Client: The target is a NIPSNAP domain-containing protein from Candidatus Thorarchaeota: MAIYMLYRTKSKDEKSGELNELREEFEGIYKKYKVNIIGFWETADDPSEVYYISKYEDEADYKSTTDQLRSDERYAELTKKLEEVRLDFQAVKLTPLWIPE

The starting binder is a nanobody: QVQLVESGGGLVQAGDSLRLSCAASGLTFSDYFMGWFRQAPGREREFVASISDDGNTYYGTDSVKGRFAISRDNAKNTMYLQMNSLKPEDTAVYYCAAIKSDSYDPYWSYWGQGTQVTVSS

This is the structural model for those sequences.
């Protein structure tokens, strides 16, 4: 059963530019590991708050992919930089009720 | 309360071997992804090696791969880093880190105090 992860990150207001730069670097990592990114959004009128959704084919895909990501040196470096600028972080595992075509 | 305590650091000569240990308490060790990081003075912290809850191992740069071996003993709640053919560039404070394998936050949740490894030429 497909797994969707919803992530929310809120940075310090003065760090929204750095948050955007980090987002661009994370995109390269996600491409390297073939992570299916559904989309990346910012809150309307608030560039210091971003959301993104990733999709995994099942729990095994989720675990294998996340094990590889957390053991990637660049991913660990970027995650540390993100922690330094974020005020809040939330992650929610979702299972679909309905996905429109 | 989760605690990670590193040991086994010290002063050694280039070419020597050293084994680091990380003793963990306050967690269900078999549920955790464990890792080693290091930081030399004036440098950014870098990833060295990690071992999954399933025993899969991962290594940082090519210079570490083949010389270092990470392992875990779930019965003893301990992770190890066997460091062989040590070089002066391996001089750093070595940190143990842990993250629950099903964590949704990619940031490593727990960190030890560090143990100093110094490699003289």
């Amino acid at each position: 059963m497909a797994i969707y992860m919803l992530y929310r990150t809120k940075s310090k207001d003065e760090k929204s530019g750095e948050l955007n730069e980090l987002r661009e670097e994370f995109e390269g990592i996600y491409k390297k590991y073939k992570v299916n990114i559904i989309g990346f959004w910012e809150t309307a009128d608030d560039p210091s708050e971003v959301y993104y959704i990733s999709k995994y084919e099942d729990e095994a895909d989720y675990k294998s992919t996340t094990d590889q990501l957390r053991s990637d040196e660049r991913y660990a470096e970027l995650t540390k930089k993100l922690e330094e600028v974020r005020l809040d972080f939330q992650a929610v595992k979702l299972t679909p009720l309905w996905i429109p075509e | 309360q989760v605690q990670l305590v590193e040991s086994g650091g010290g002063l050694v000569q280039a070419g020597d071997s050293l084994r680091l240990s990380c003793a963990a308490s306050g967690l269900t060790f078999s549920d955790y992804f464990m890792g080693w990081f290091r930081q030399a003075p004036g440098r950014e912290r870098e990833f060295v090696a990690s071992i999954s809850d399933d025993g899969n191992t991962y290594y940082g740069t090519d210079s570490v791969k083949g010389r270092f071996a990470i392992s875990r003993d779930n019965a003893k709640n301990t992770m190890y880093l066997q460091m062989n053919s040590l070089k002066p560039e391996d001089t750093a404070v070595y940190y143990c880190a842990a993250i629950k394998s099903d964590s949704y936050d990619p940031y490593w949740s727990y960190w030890g105090q560090g143990t100093q490894v110094t490699v003289s030429s």

Consultant: All structures and binding outcomes discussed here are computed predictions, not measurements.

Client: Numbering sequentially along each chain, the first step mutates the binder's serine 103 to aspartate, in CDR3. What happens?

Consultant: It is predicted to be tolerated. Ser103 only grazes the target's Tyr62 and Arg70, while Asp103 forms a backbone hydrogen bond to Arg70. That bond brings no evident gain, so the starting design stays.

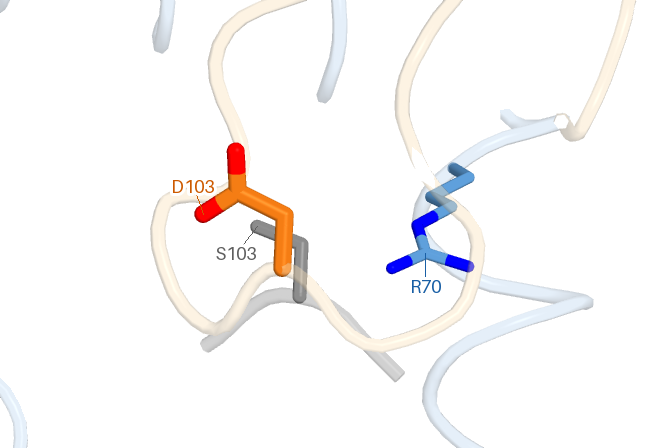
Serine 103 to aspartate beside target Arg70, with the old side chain gray, the new one orange and the target blue. Each close-up shows one of several predicted models, with close polar atoms joined by dashes; only those that persist from model to model count as bonds in the text.

Client: What about tyrosine 58 to threonine in CDR2, with isoleucine 99 to phenylalanine in CDR3?

Consultant: The predicted effect is strongly negative, and both are dropped. Tyr58 rests against target Ser71, and Ile99 against target Arg70, but the variant has no reliable placement. Threonine may be too short or phenylalanine too bulky; the pair cannot separate these explanations.

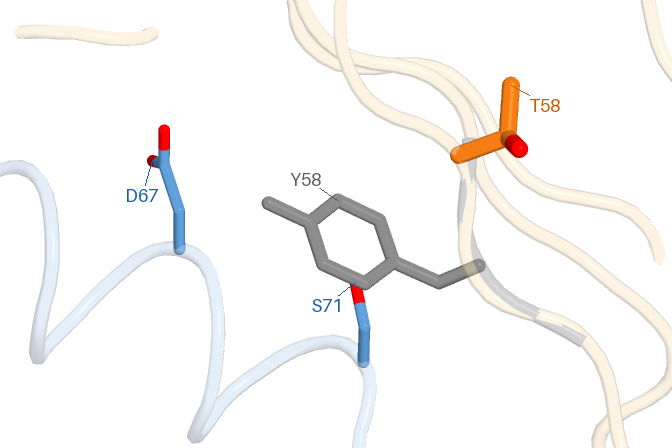
Tyrosine 58 to threonine, overlaid on the earlier pose, with target Asp67 and Ser71.

Client: And serine 101 to threonine with serine 103 to alanine, both in CDR3?

Consultant: Affinity is expected to stay about level, and neither is kept. Thr101 preserves the backbone hydrogen bond to target Arg70, and Ala103 makes one too. Backbone bonding probably explains why these small side chains can be exchanged.

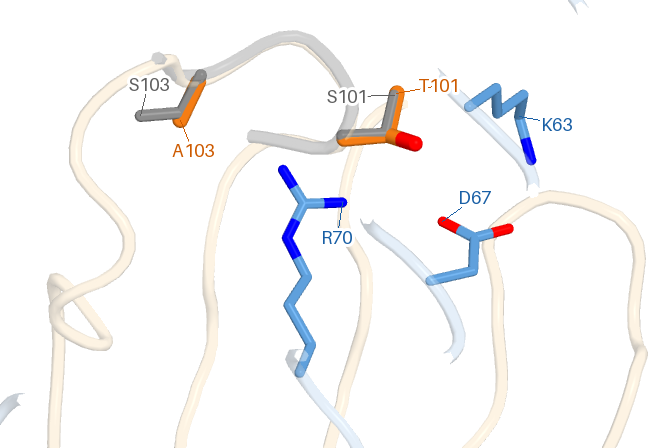
Serine 101 to threonine and serine 103 to alanine, with target Lys63, Asp67 and Arg70.

Client: How does tyrosine 107 to lysine, in CDR3, fare?

Consultant: It is predicted to be advantageous, giving the best design so far. Tyr107 lies against the target's Lys80 and Glu83. Lys107 still touches Glu83 and adds a salt bridge to it. Pairing opposite charges seems to outweigh the loss of framework contacts between binder Phe37 and target Ala76, and between binder Arg45 and target Lys80.

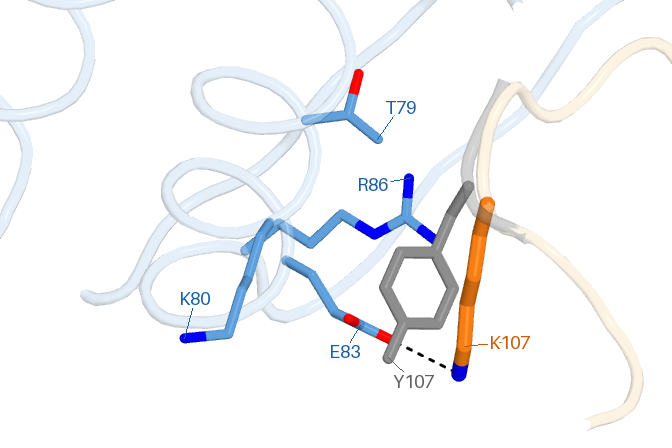
Tyrosine 107 to lysine, with target Thr79, Lys80, Glu83 and Arg86.

Client: What does tyrosine 104 to proline do in the same loop?

Consultant: The predicted effect is neutral, so tyrosine stays. Tyr104 covers Met5, Ala91 and Lys93 of the target, whereas Pro104 reaches only Ala91. The aromatic ring's wider contact apparently adds little, or proline's stiffening of the loop makes up for it.

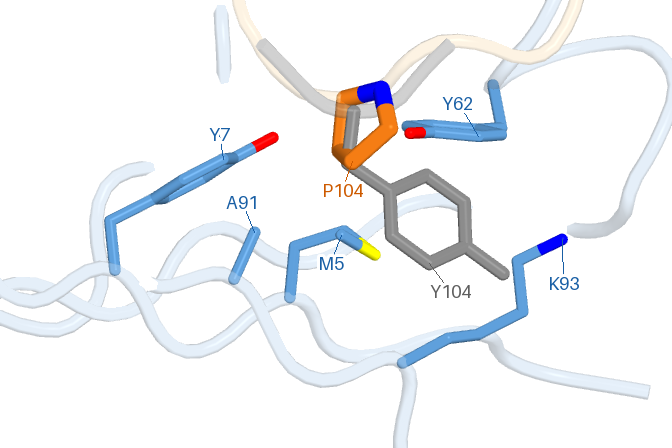
Tyrosine 104 to proline, with target Met5, Ala91 and Lys93.

Client: This step combines aspartate 53 to histidine and tyrosine 58 to glutamine in CDR2 with serine 103 to lysine and aspartate 105 to methionine in CDR3. The result?

Consultant: It is expected to reduce affinity sharply and is discarded. In the best design so far, Asp53 and Asp105 form salt bridges with target Lys63 and Arg86, respectively. Tyr58 leans on target Asp67, Gln68 and Ser71, and the Ser103 backbone bonds to target Arg70. The variant finds no dependable binding position. Removing both acids is a plausible cause, though no mutation is isolated.

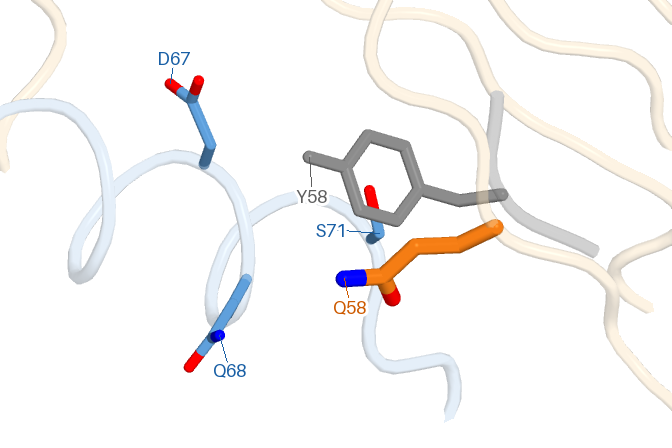
Tyrosine 58 to glutamine, with target Asp67, Gln68 and Ser71.

Client: What about asparagine 56 to threonine, in CDR2?

Consultant: This is predicted to be tolerated, but is not carried forward. Neither residue holds a steady contact with the target. Nearby, binder Ser52 gains hydrogen bonds to target Lys63 and Asp67, while binder Arg45 approaches the like-charged target Lys80. Those shifts may cancel.

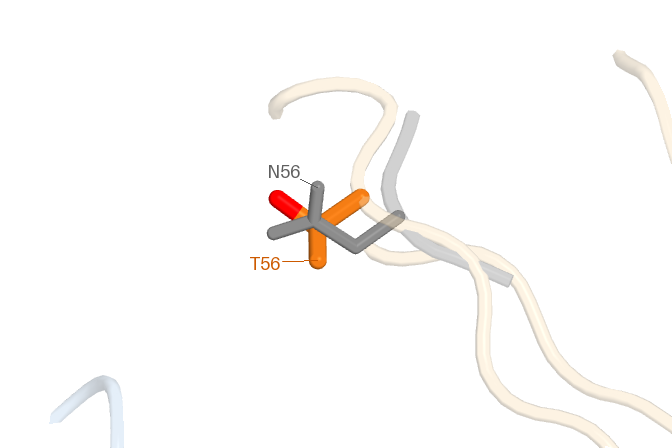
Asparagine 56 to threonine, with no target residue close enough to draw.

Client: Next come serine 52 to proline and aspartate 54 to tyrosine in CDR2, plus isoleucine 99 to alanine and serine 101 to aspartate. How do they fare?

Consultant: Together they are predicted to be very damaging, and none is kept. Beforehand, Ser52 brushes target Asp67, Asp54 pairs with target Lys63, and Ile99 and Ser101 engage target Arg70. Afterwards the binder's position is uncertain. Proline may distort CDR2, and losing a charge pair or isoleucine's bulk could also hurt.

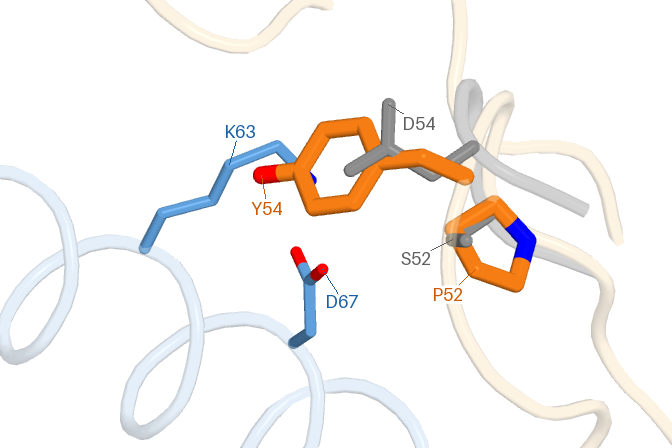
Aspartate 54 to tyrosine and serine 52 to proline, overlaid on the earlier pose, with target Lys63 and Asp67.

Client: Suppose CDR3 takes aspartate 102 to tyrosine, serine 103 to asparagine, tyrosine 104 to arginine and aspartate 105 to proline?

Consultant: The predicted effect is strongly negative, so the loop stays as it is. The original stretch runs from target Arg70 across the strand residues Met5, Ala91 and Phe89 to Arg86. The rewritten one yields no trustworthy complex. Pro105 removes an acid and constrains the backbone, but the other mutations may share the blame.

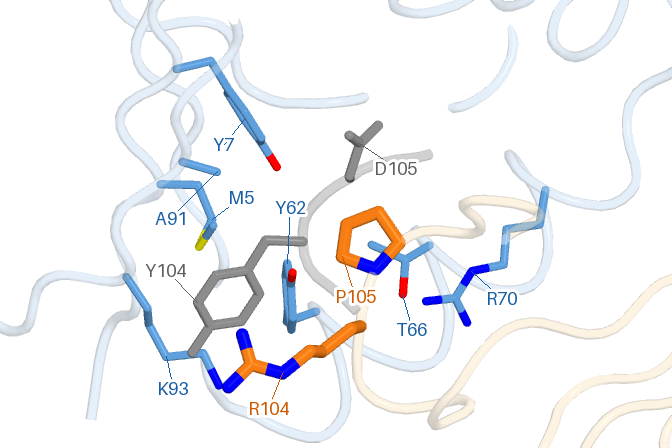
Tyrosine 104 to arginine and aspartate 105 to proline, overlaid on the earlier pose, with target Met5, Arg70, Ala91 and Lys93.

Client: And aspartate 105 to tyrosine alone?

Consultant: That is expected to reduce affinity greatly and is set aside. Asp105 forms a salt bridge with target Arg86 and sits against target Phe89; with tyrosine, the binder cannot be placed with confidence. Either the missing charge or the added bulk could be responsible.

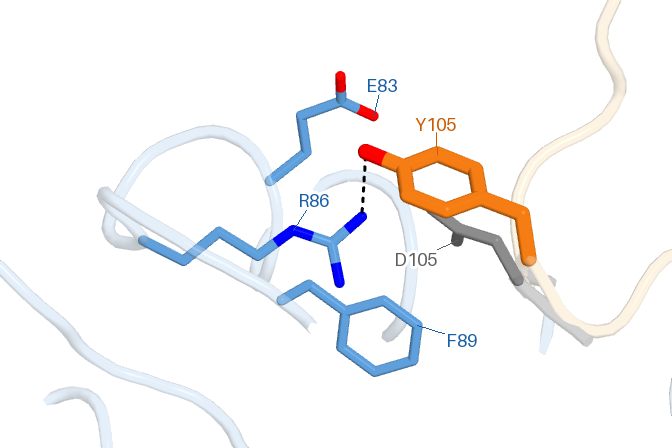
Aspartate 105 to tyrosine, with target Glu83, Arg86 and Phe89.

Client: What of phenylalanine 33 to threonine in CDR1, with serine 103 to aspartate, tyrosine 104 to phenylalanine and tryptophan 108 to phenylalanine in CDR3?

Consultant: The set is predicted to be severely damaging and is dropped. Phe33 lies across target Asp67 and Arg70, and Trp108 skims that arginine; the variant's contacts are unresolved. Since binder positions 103 and 104 tolerate single mutations, suspicion falls on shrinking Phe33 or Trp108, without proof for either.

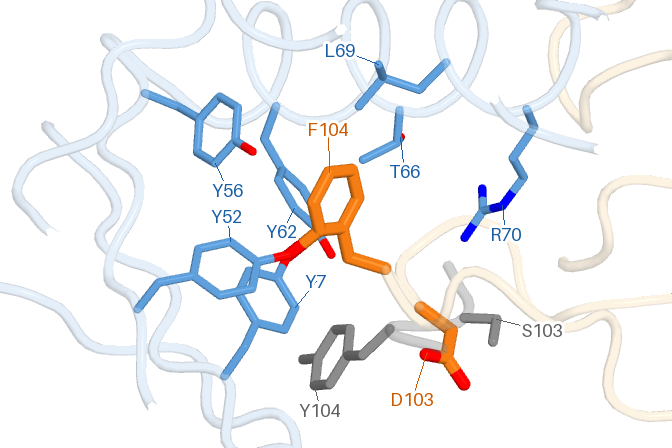
Tyrosine 104 to phenylalanine and serine 103 to aspartate, with target residues including Tyr62, Thr66 and Arg70.

Client: How about aspartate 105 to glycine?

Consultant: Its predicted effect is strongly negative, so aspartate stays. Glycine has no side chain to offer target Arg86 or Phe89, and no convincing complex emerges. With both large and tiny replacements faring badly, the lost salt bridge is the simplest shared explanation.

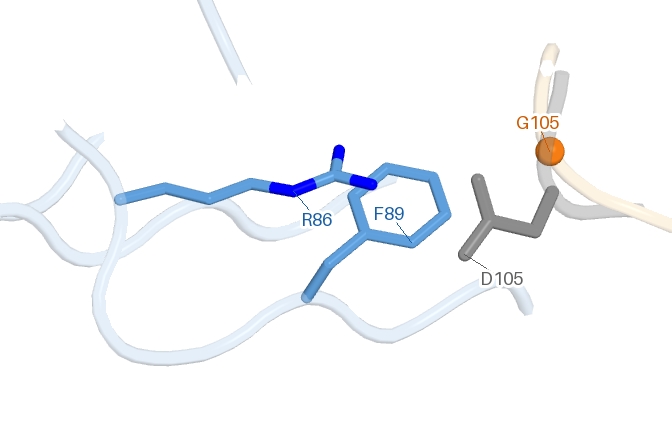
Aspartate 105 to glycine, with target Arg86 and Phe89.

Client: What happens with proline 106 to phenylalanine, in CDR3?

Consultant: It is expected to reduce affinity and is not kept. Pro106 nestles against target Tyr75, Thr79 and Phe89. Phe106 keeps Tyr75 but trades the others for target Thr66, Leu69 and Arg70. The contacts alone do not explain the decline; perhaps the large, rigid ring fits awkwardly.

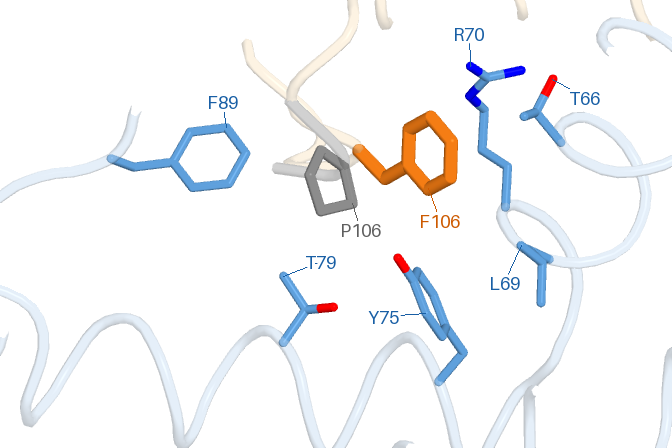
Proline 106 to phenylalanine, with target Thr66, Leu69, Arg70, Tyr75, Thr79 and Phe89.

Client: This step joins isoleucine 99 to valine, serine 103 to aspartate, tyrosine 104 to proline and proline 106 to leucine. What follows?

Consultant: The predicted effect is positive, and all four enter the best design so far. Val99 touches target Arg70 more lightly, Asp103 keeps the backbone bond to it, and Pro104 retains only target Ala91. Leu106 meets the same target residues as Phe106, and its smaller, flexible side chain may suit them better. Binder Trp108 now rests on target Arg70 and hydrogen bonds to its backbone, while binder Phe37 regains target Ala76. The credit belongs to the combination.

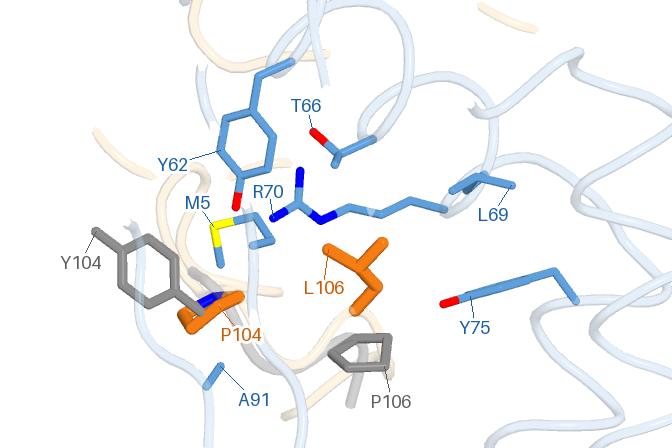
Tyrosine 104 to proline and proline 106 to leucine, with target Thr66, Leu69, Arg70, Tyr75 and Ala91.

Client: And serine 50 to asparagine and serine 52 to alanine in CDR2, with serine 101 to phenylalanine and aspartate 105 to isoleucine?

Consultant: These are predicted to be highly damaging and are left behind. Ser50 hydrogen bonds to target Ser71, Ser52 grazes target Lys63 and Asp67, and the Ser101 backbone bonds to target Arg70. The variant has no well-defined position. Losing Asp105's bridge to target Arg86 may be enough, judging by the single mutations there.

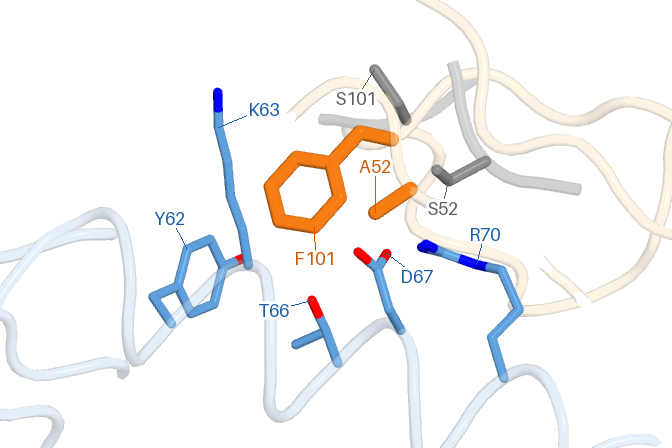
Serine 101 to phenylalanine and serine 52 to alanine, with target Lys63, Asp67 and Arg70.

Client: What about asparagine 56 to threonine together with serine 109 to aspartate, in CDR3?

Consultant: The pair is expected to enhance affinity, and both are kept. Neither position contacts the target steadily, before or after. Binder Phe47 gains a backbone hydrogen bond to target Glu73, and binder Ser52 bonds to target Lys63 and Asp67, though binder Asp54 loses its salt bridge to Lys63. The benefit looks indirect. Thr56 alone is neutral in an earlier design, but that different background prevents crediting Asp109.

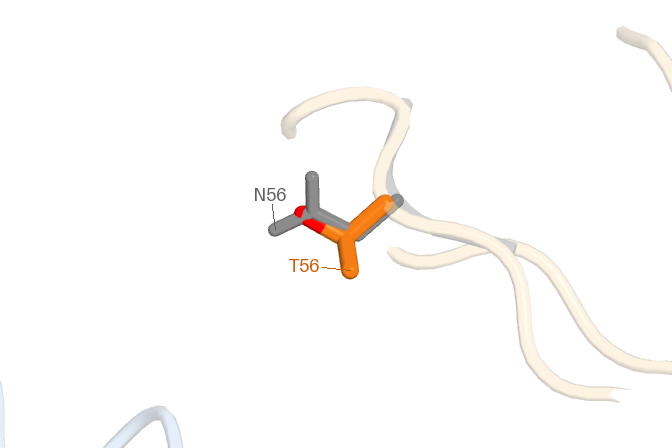
Asparagine 56 to threonine, with no target residue near enough to show.

Client: Which design is best overall, and what does this target want?

Consultant: The design from that last step, predicted to be far better than the start: QVQLVESGGGLVQAGDSLRLSCAASGLTFSDYFMGWFRQAPGREREFVASISDDGTTYYGTDSVKGRFAISRDNAKNTMYLQMNSLKPEDTAVYYCAAVKSDDPDLKWDYWGQGTQVTVSS

It carries Thr56, Val99, Asp103, Pro104, Leu106, Lys107 and Asp109.

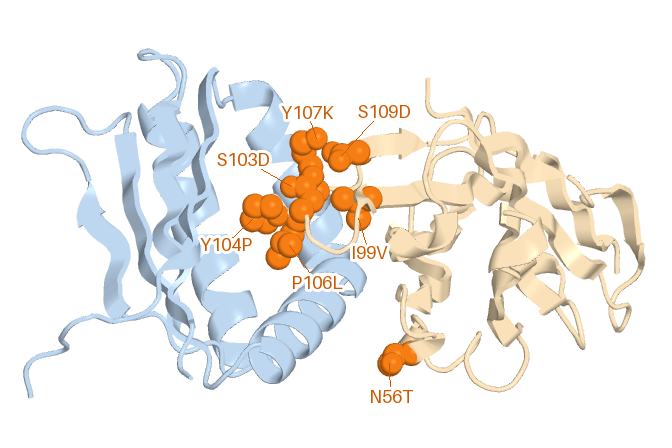
The final complex, with the target pale blue, the binder pale orange and side chains that differ from the start as orange spheres.

Consultant: The predictions favor complementary charges in CDR3: Asp105 facing target Arg86, and Lys107 facing target Glu83. Single mutations support both. On the weaker evidence of combinations, they favor leucine at 106 against the target's helical surface, and Phe33, Trp108 and a branched aliphatic residue at 99 around target Arg70. In CDR2, they favor keeping Ser50 and Tyr58 at target Ser71, with Ser52, Asp53 and Asp54 near target Lys63.

Binder positions 101 and 103 bond through the backbone and accept the small side chains tolerated here, while 104 needs no aromatic ring. The predictions argue against replacing Asp105, placing phenylalanine at 106, or stripping several established side-chain contacts at once.